Mutating a minibinder against a Bordetella bronchiseptica nucleotidyltransferase domain-containing protein

Target sequence: MRHLDRVIEWLLVALDLADVTGVWLYGSYVRGAPDARDVDVMVRFKDGRADHAVKLRRRIEAEFEREFALPLHAIFLSEKEFREEATRVFVVLREAQRIK

Starting binder, 92 residues: SEIKKDLKEALKYFEETLKELKELKKEGEFVELIEKYEKLLEKVIKAIKEVLKSKKSEKEKKVLWYDIFEEYLEENNSKEYFELLQKARRRR

Folding the sequences together gives this model.
Amino acid sequence: MRHLDRVIEWLLVALDLADVTGVWLYGSYVRGAPDARDVDVMVRFKDGRADHAVKLRRRIEAEFEREFALPLHAIFLSEKEFREEATRVFVVLREAQRIK
Amino acid sequence: SEIKKDLKEALKYFEETLKELKELKKEGEFVELIEKYEKLLEKVIKAIKEVLKSKKSEKEKKVLWYDIFEEYLEENNSKEYFELLQKARRRR
Repeated sequence: MRHLDRVIEWLLVALDLADVTGVWLYGSYVRGAPDARDVDVMVRFKDGRADHAVKLRRRIEAEFEREFALPLHAIFLSEKEFREEATRVFVVLREAQRIK
Repeated sequence: SEIKKDLKEALKYFEETLKELKELKKEGEFVELIEKYEKLLEKVIKAIKEVLKSKKSEKEKKVLWYDIFEEYLEENNSKEYFELLQKARRRR
């Protein structure tokens, strides 16, 4: 099994929550760059759940680094923030792989 | 306006992507997969052009832009589409 496949499986389990409405991998790691030094993920979550999102982000970043020996750089945006920042999100995600 | 600028930038990206897929198709591989995503991109491009031509308010155009963008994310974020884009662009 490829390292990327293991990362995807891990993230799907860690983010298998009703509050999480979308998950995308982007950046040099998902593109297969040999010099990638971290994994970049964007997570969309339900409005009104910021407290839970902050705790979840901190937990998965710590657990991911312990599991894979690579930093996980996670951006969590609410559904409202996705709409309000649609152009910024578009620039990030136009070359991303959605996993959830 | 800011939404008009955003729509034009998105349109440029999608039109360039469509052109890149058409060039990859000339190589003769992945033709059916490429044609699937050409249809998706043509749909998105048409929708953006219609919003740009419309007399809708800036607020209404922002809502429509988000709807178009969200549809693109749902349909373009598959592993197969992502890998196709990488193939089309690997010479860069």

All structures here are computed, and every rise, fall or lack of change in affinity is a prediction, not a measurement.

Step 1. The starting binder, the first reference, receives F14L and K79R. F14 in helix 1 rests on target F90, and K79 in helix 4 on target Q97. Predicted affinity is essentially unchanged, so the reference stays. Both contacts survive. R79 adds a salt bridge to target D5 but also approaches the positive target R2, effects that may cancel.

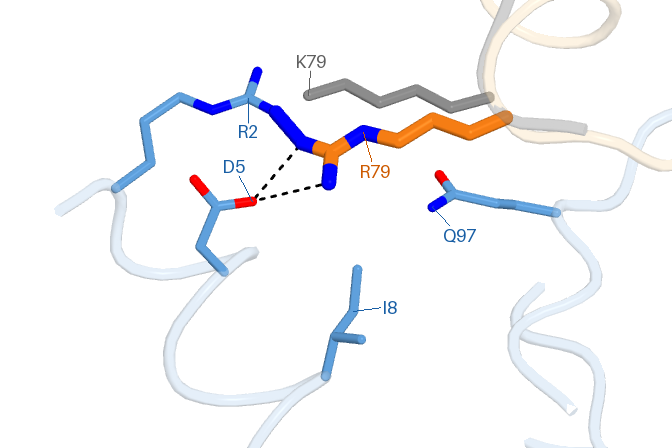
K79R near target R2, D5, I8 and Q97, with the old side chain gray, the new one orange and target residues blue. Only one of the repeated predictions is pictured each time, with dashes for its possible hydrogen bonds; only those that persist from model to model count as bonds in the text.

Step 2. A10R and L73V replace an alanine against target F90 and a helix 3 leucine against target L93. Predicted affinity is lower, and both are dropped. R10 hydrogen-bonds to target T87, but binder D6 and W65 lose their own bonds to it, a seemingly poor trade. The shorter V73 touches target W24 instead of L93.

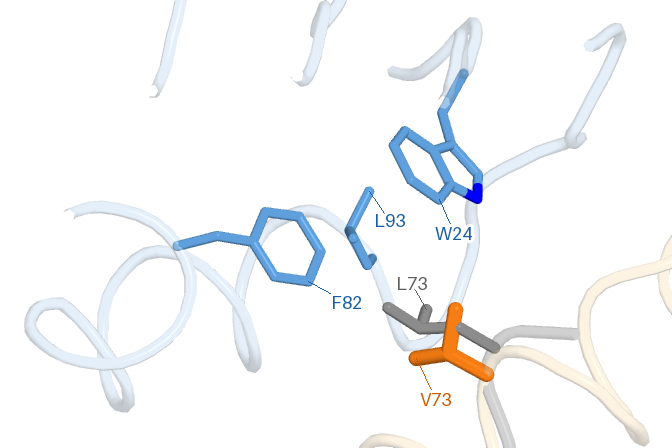
L73V with target W24, F82 and L93.

Step 3. N77V and F82H come next. Binder loop residue N77 touches target W24 and pairs backbones with R98, while binder F82 lies among target V30, R31, E95, A96 and Q97. The pair lowers predicted affinity and is discarded. V77 keeps the backbone bond but packs on target A96 and R98. H82 hydrogen-bonds to the V30 and E95 backbones yet packs only on V30, so polar bonds may not make up for lost nonpolar contact.

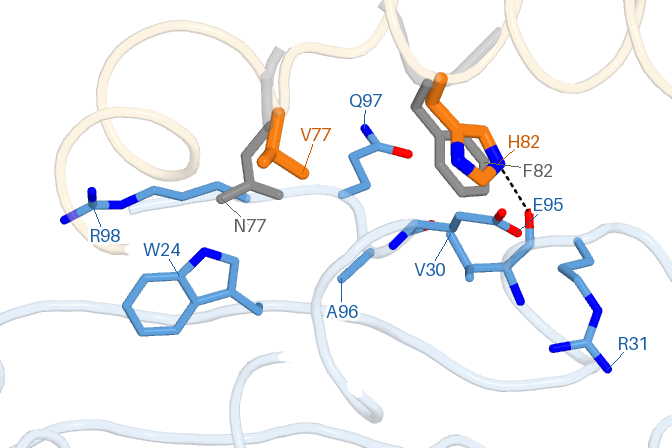
F82H and N77V with target W24, V30, R31 and E95 to R98.

Step 4. A10W enlarges the alanine on target F90, and L85E charges a helix 4 leucine that grazes target R94. Predicted affinity is far lower, leaving the reference in place. W10 reaches F90 and R94, while E85 still only brushes R94. Binder W65 loses its bond to target T87, and binder F82 and Q86 lose target R31, suggesting a disturbed fit.

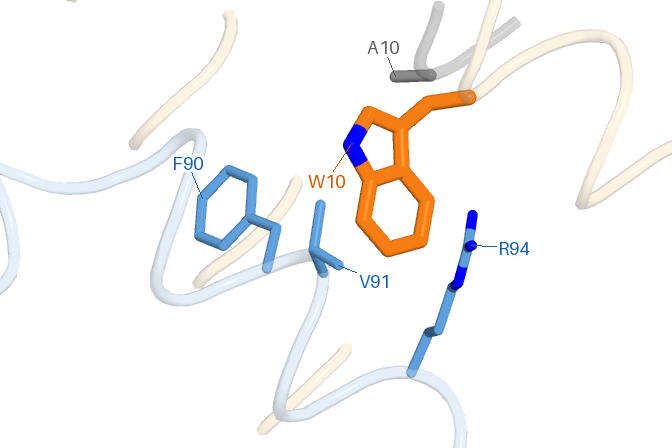
A10W with target F90, V91 and R94.

Step 5. F82I alters the binder ring lying among target V30, R31 and E95 to Q97, and Q86M removes a hydrogen bond to the R31 backbone. Predicted affinity is higher, and this becomes the reference. I82 retains all the ring's partners, and M86 packs against R31. Nonpolar side chains plausibly suit this patch, since even arginine offers a hydrocarbon stem, but neither mutation can be credited alone.

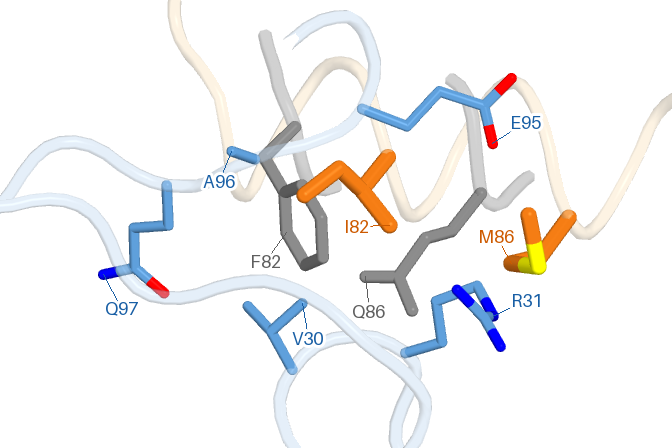
F82I and Q86M with target V30, R31, E95, A96 and Q97.

Step 6. Helix 1 takes D6Y and Y13N. D6 hydrogen-bonds to target T87, and Y13 covers target F90, R94 and E95, hydrogen-bonding to the last. Predicted affinity is far lower, and neither is kept. The binder can no longer be placed reliably, so the new contacts are unknown. Disrupting both anchors together may be too much.

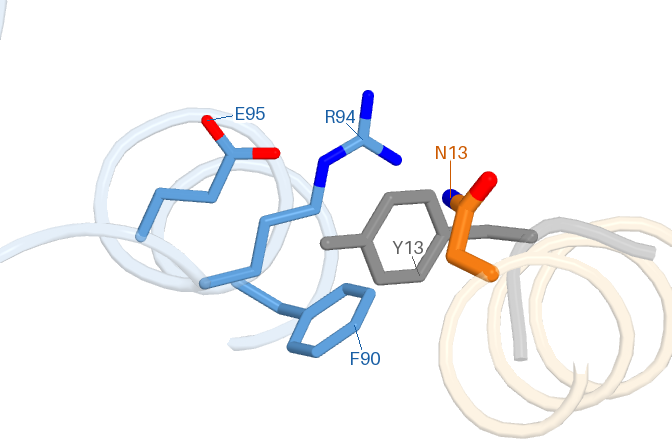
Y13N with target F90, R94 and E95.

Step 7. A10W and I82Y put large rings where alanine meets target F90 and isoleucine meets the patch around target V30. The reference stands, as predicted affinity is much lower. W10 spreads over target T87, F90 and V91, and binder W65 again loses its T87 bond. Y82 lacks the contact with target R31. Crowding at either site is a possible cause.

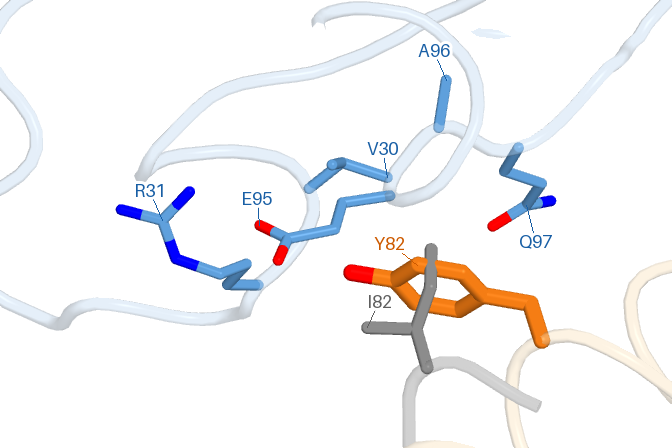
I82Y with target V30, R31, E95, A96 and Q97.

Step 8. F69L shrinks a helix 3 residue on target V89 and F90, while I82F restores the original ring at the V30 patch. With predicted affinity higher, both enter the reference, joining M86. L69 touches target A86 as well as V89 and F90, and F82 keeps the isoleucine's partners. Binder M86 now reaches target E95 too. Leucine may fit the target helix more snugly, though the returning phenylalanine could also contribute.

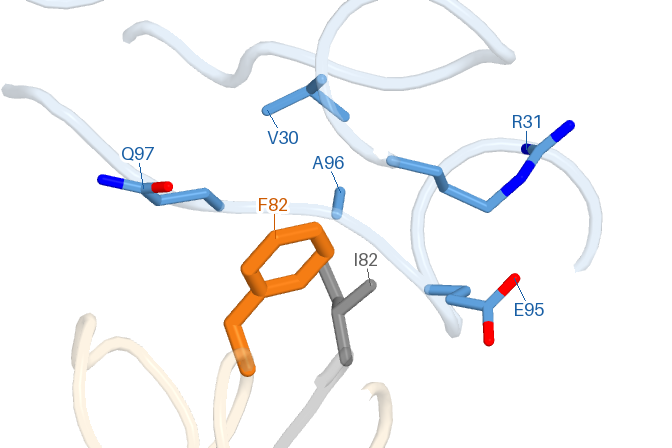
I82F with target V30, R31, E95, A96 and Q97.

Step 9. L73F and R90W replace the leucine on target L93 and a helix 4 arginine hydrogen-bonded to the target R31 backbone. Lower predicted affinity rules out the pair. F73 adds target V89 just as binder L69 loses it, as though the two compete for space. W90 packs on R31 without the hydrogen bond, and binder M86 leaves target E95.

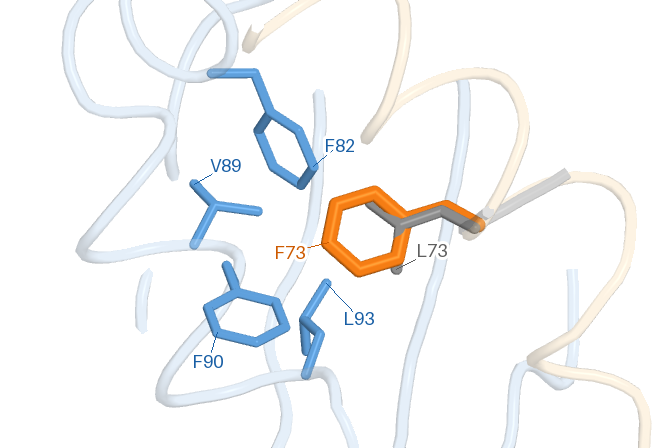
L73F with target F82, V89, F90 and L93.

Step 10. The mutations are Y13E and Y37F. Y13 touches target F90 and R94 and bonds to the R94 backbone, whereas Y37 in helix 2 has no lasting target contact. Predicted affinity comes out higher, and both are carried forward. E13 keeps only F90, and F37 stays off the interface, so their own contacts do not explain the gain. It may reflect a small resettling, since binder L73 now meets target W24 and binder E74 forms a salt bridge with target R44.

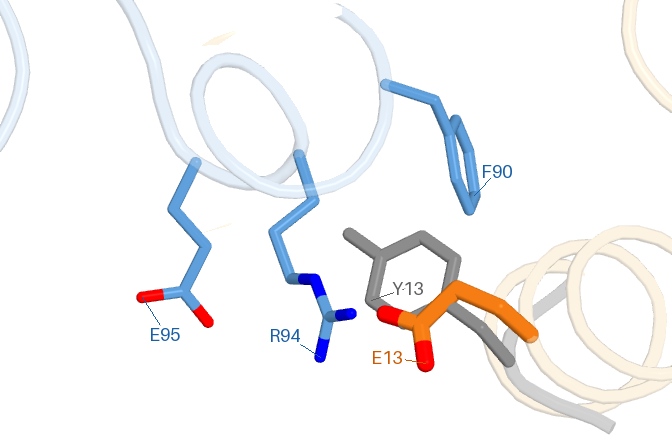
Y13E with target F90, R94 and E95.

Step 11. F30E changes a binder loop residue with no regular target partner, and Y66F removes the hydroxyl from a helix 3 ring on target F82, R83 and A86. Predicted affinity is lower, and the reference is retained. F66 keeps those partners and E30 gains none, though binder L73 loses target W24. The contacts say little about the cause, which could lie in the binder's own fold.

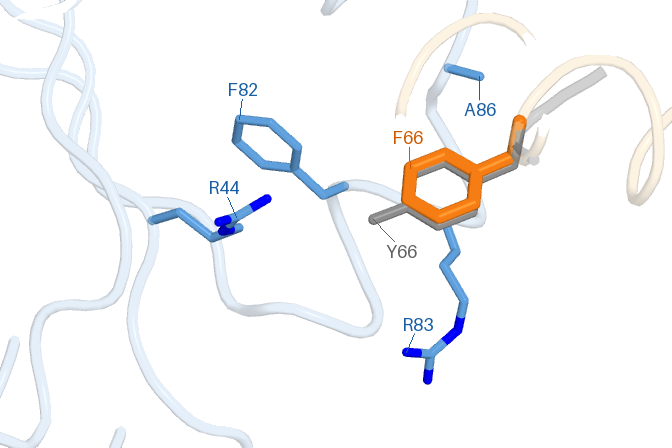
Y66F with target R44, F82, R83 and A86.

Step 12. E70D shortens a helix 3 acid that skims target R44, and R89H replaces a helix 4 arginine salt-bridged to target E95. Predicted affinity holds about level, and neither is adopted. D70 forms a salt bridge with R44, while H89 hydrogen-bonds to and packs on E95. A charge pair gained may offset one lost.

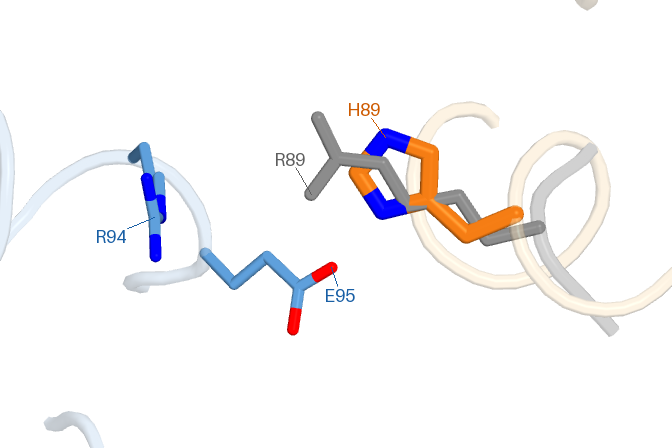
R89H with target R94 and E95.

Step 13. F82Y adds a hydroxyl to the binder ring on target V30 and E95 to Q97, and L85R replaces a leucine now resting on E95. Predicted affinity is much lower, and both are set aside. Y82 and R85 hydrogen-bond to the target backbone at V30 and A96 respectively, but Y82 packs only on A96 and Q97. Binder K79 and M86 also lose contacts. As in step 3, backbone bonds seem a poor substitute for packing.

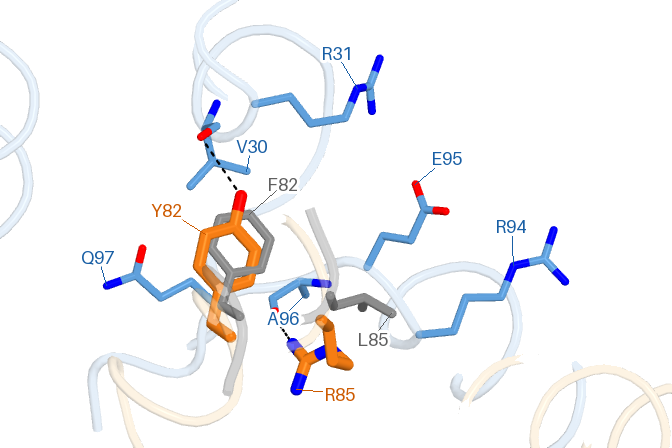
F82Y and L85R with target V30, R31 and R94 to Q97.

Step 14. A10I and K79T place branched side chains at the contacts with target F90 and Q97. This variant has lower predicted affinity and is not kept. I10 still meets F90, and T79 trades packing on Q97 for a hydrogen bond. Binder D6 loses its bond to target T87, again hinting that bulk at position 10 unsettles nearby bonds.

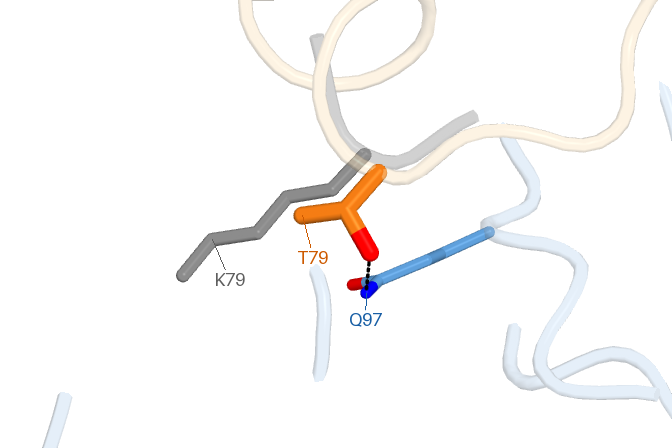
K79T with target Q97.

Step 15. L64S alters a helix 3 residue with no stable target contact, and F82W enlarges the binder ring at the target's V30 patch. Predicted affinity is far lower, so the reference remains. W82 keeps the ring's partners and adds target R31, but the binder shifts, taking D6 off target T87 and A10 off target F90, and bringing E13 near the like-charged target E95. The larger ring may force this movement, or S64, still off the interface, may loosen the binder's fold.

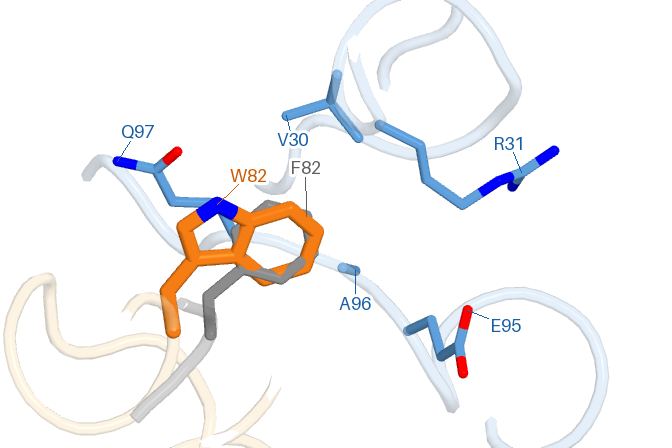
F82W with target V30, R31, E95, A96 and Q97.

Step 16. L73F is paired with N77E, at a leucine on target W24 and L93 and an asparagine now only grazing target R98. Much lower predicted affinity follows, and both are dropped. F73 keeps its partners and gains a backbone bond to R98, while E77 finds no lasting contact. Binder L69 loses target V89 as in step 9, consistent with crowding by the ring.

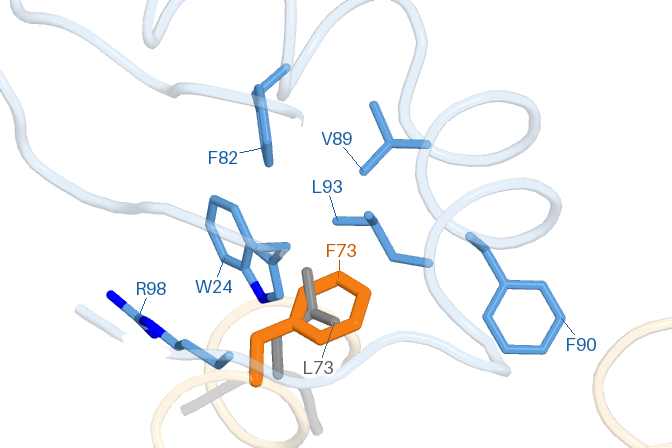
L73F with target W24, F82, V89, F90, L93 and R98.

Step 17. E70L and E74A remove two helix 3 acids, the first barely reaching target R44 and the second salt-bridged to target R44 and R98. Predicted affinity is far lower, and the acids stay. L70 remains marginal, A74 has no consistent partner, and binder L73 loses target W24. Losing negative charge opposite the arginines is the likely cost.

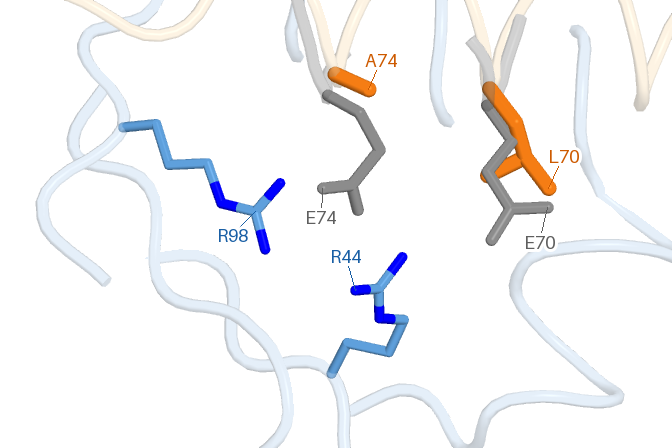
E74A and E70L with target R44 and R98.

Step 18. E70Y and L73E replace the acid near target R44 and the leucine on target W24 and L93. The result is much lower predicted affinity, and neither is retained. Y70 packs on target R44, F82 and R83 and hydrogen-bonds to E79. E73 bonds to W24 and, through its backbone, R98, while lying on target F82 and L93. Burying a charge on that nonpolar surface is probably costly, and binder K79, F82 and M86 all lose contacts.

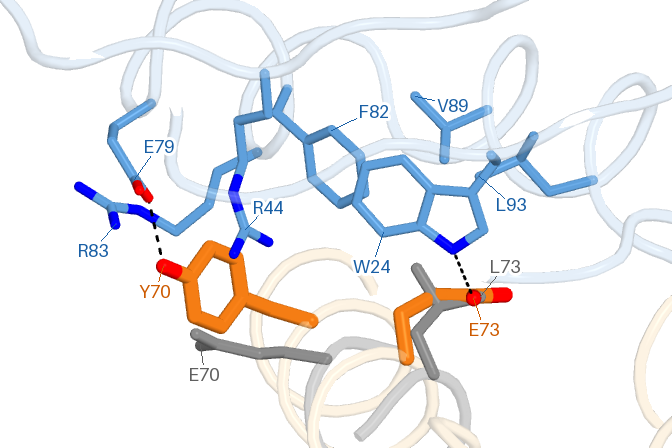
L73E and E70Y with target W24, R44, E79, F82, R83 and L93.

Step 19. W65Y and F82Y change two binder rings. W65 covers target A86 and F90 and bonds to T87, while F82 occupies the target's V30 patch. Predicted affinity is far lower, and the reference is unchanged. Y65 keeps the T87 bond but leaves A86 and F90, and binder L69 loses target V89. Y82 keeps its partners, so lost packing on the target helix may matter, although every variant with Y82 has fared poorly.

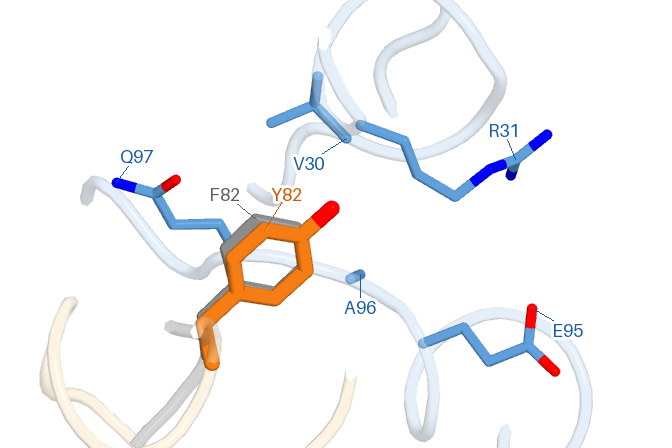
F82Y with target V30, R31, E95, A96 and Q97.

The best design is the reference from step 10, which differs from the start by Y13E, Y37F, F69L and Q86M. Its predicted affinity is far higher than the starting binder's, and its interface is modelled with confidence.

Final binder: SEIKKDLKEALKEFEETLKELKELKKEGEFVELIEKFEKLLEKVIKAIKEVLKSKKSEKEKKVLWYDILEEYLEENNSKEYFELLMKARRRR

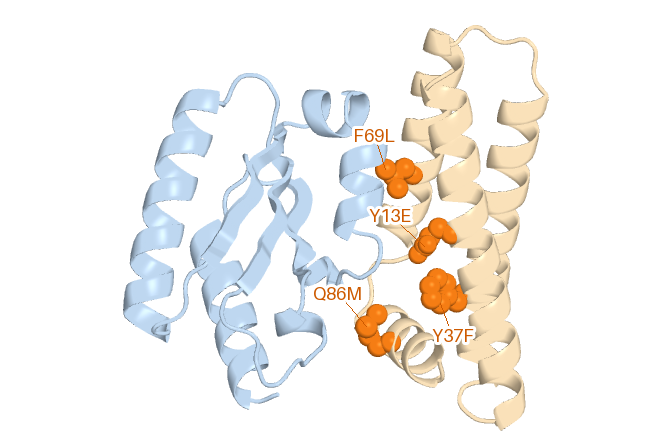
The final complex, with the target pale blue, the binder pale orange and side chains that differ from the start as orange spheres.

Because mutations come in pairs, preferences at single positions are inferences. The predictions favor close nonpolar packing on target F82, A86, V89, F90 and L93, supplied by binder A10, F14, W65, Y66, L69 and L73, with D6 and W65 hydrogen-bonding to target T87. Position 10 appears to need a small side chain, as every larger one tried coincides with a lost T87 bond. At 73, leucine is favored over smaller, aromatic or charged replacements.

On helix 4, the predictions favor phenylalanine or isoleucine at 82 against target V30 and E95 to Q97, with L85 and M86 extending the nonpolar contact. Histidine, tyrosine and tryptophan at 82 appear only in variants with lower predicted affinity. Around these patches, the favored pattern is acids at binder 70 and 74 facing target R44 and R98, and arginine or histidine at 89 facing target E95. The changes to avoid are added bulk in tight spots, charge on the nonpolar surface, and new hydrogen bonds that come at the expense of packing.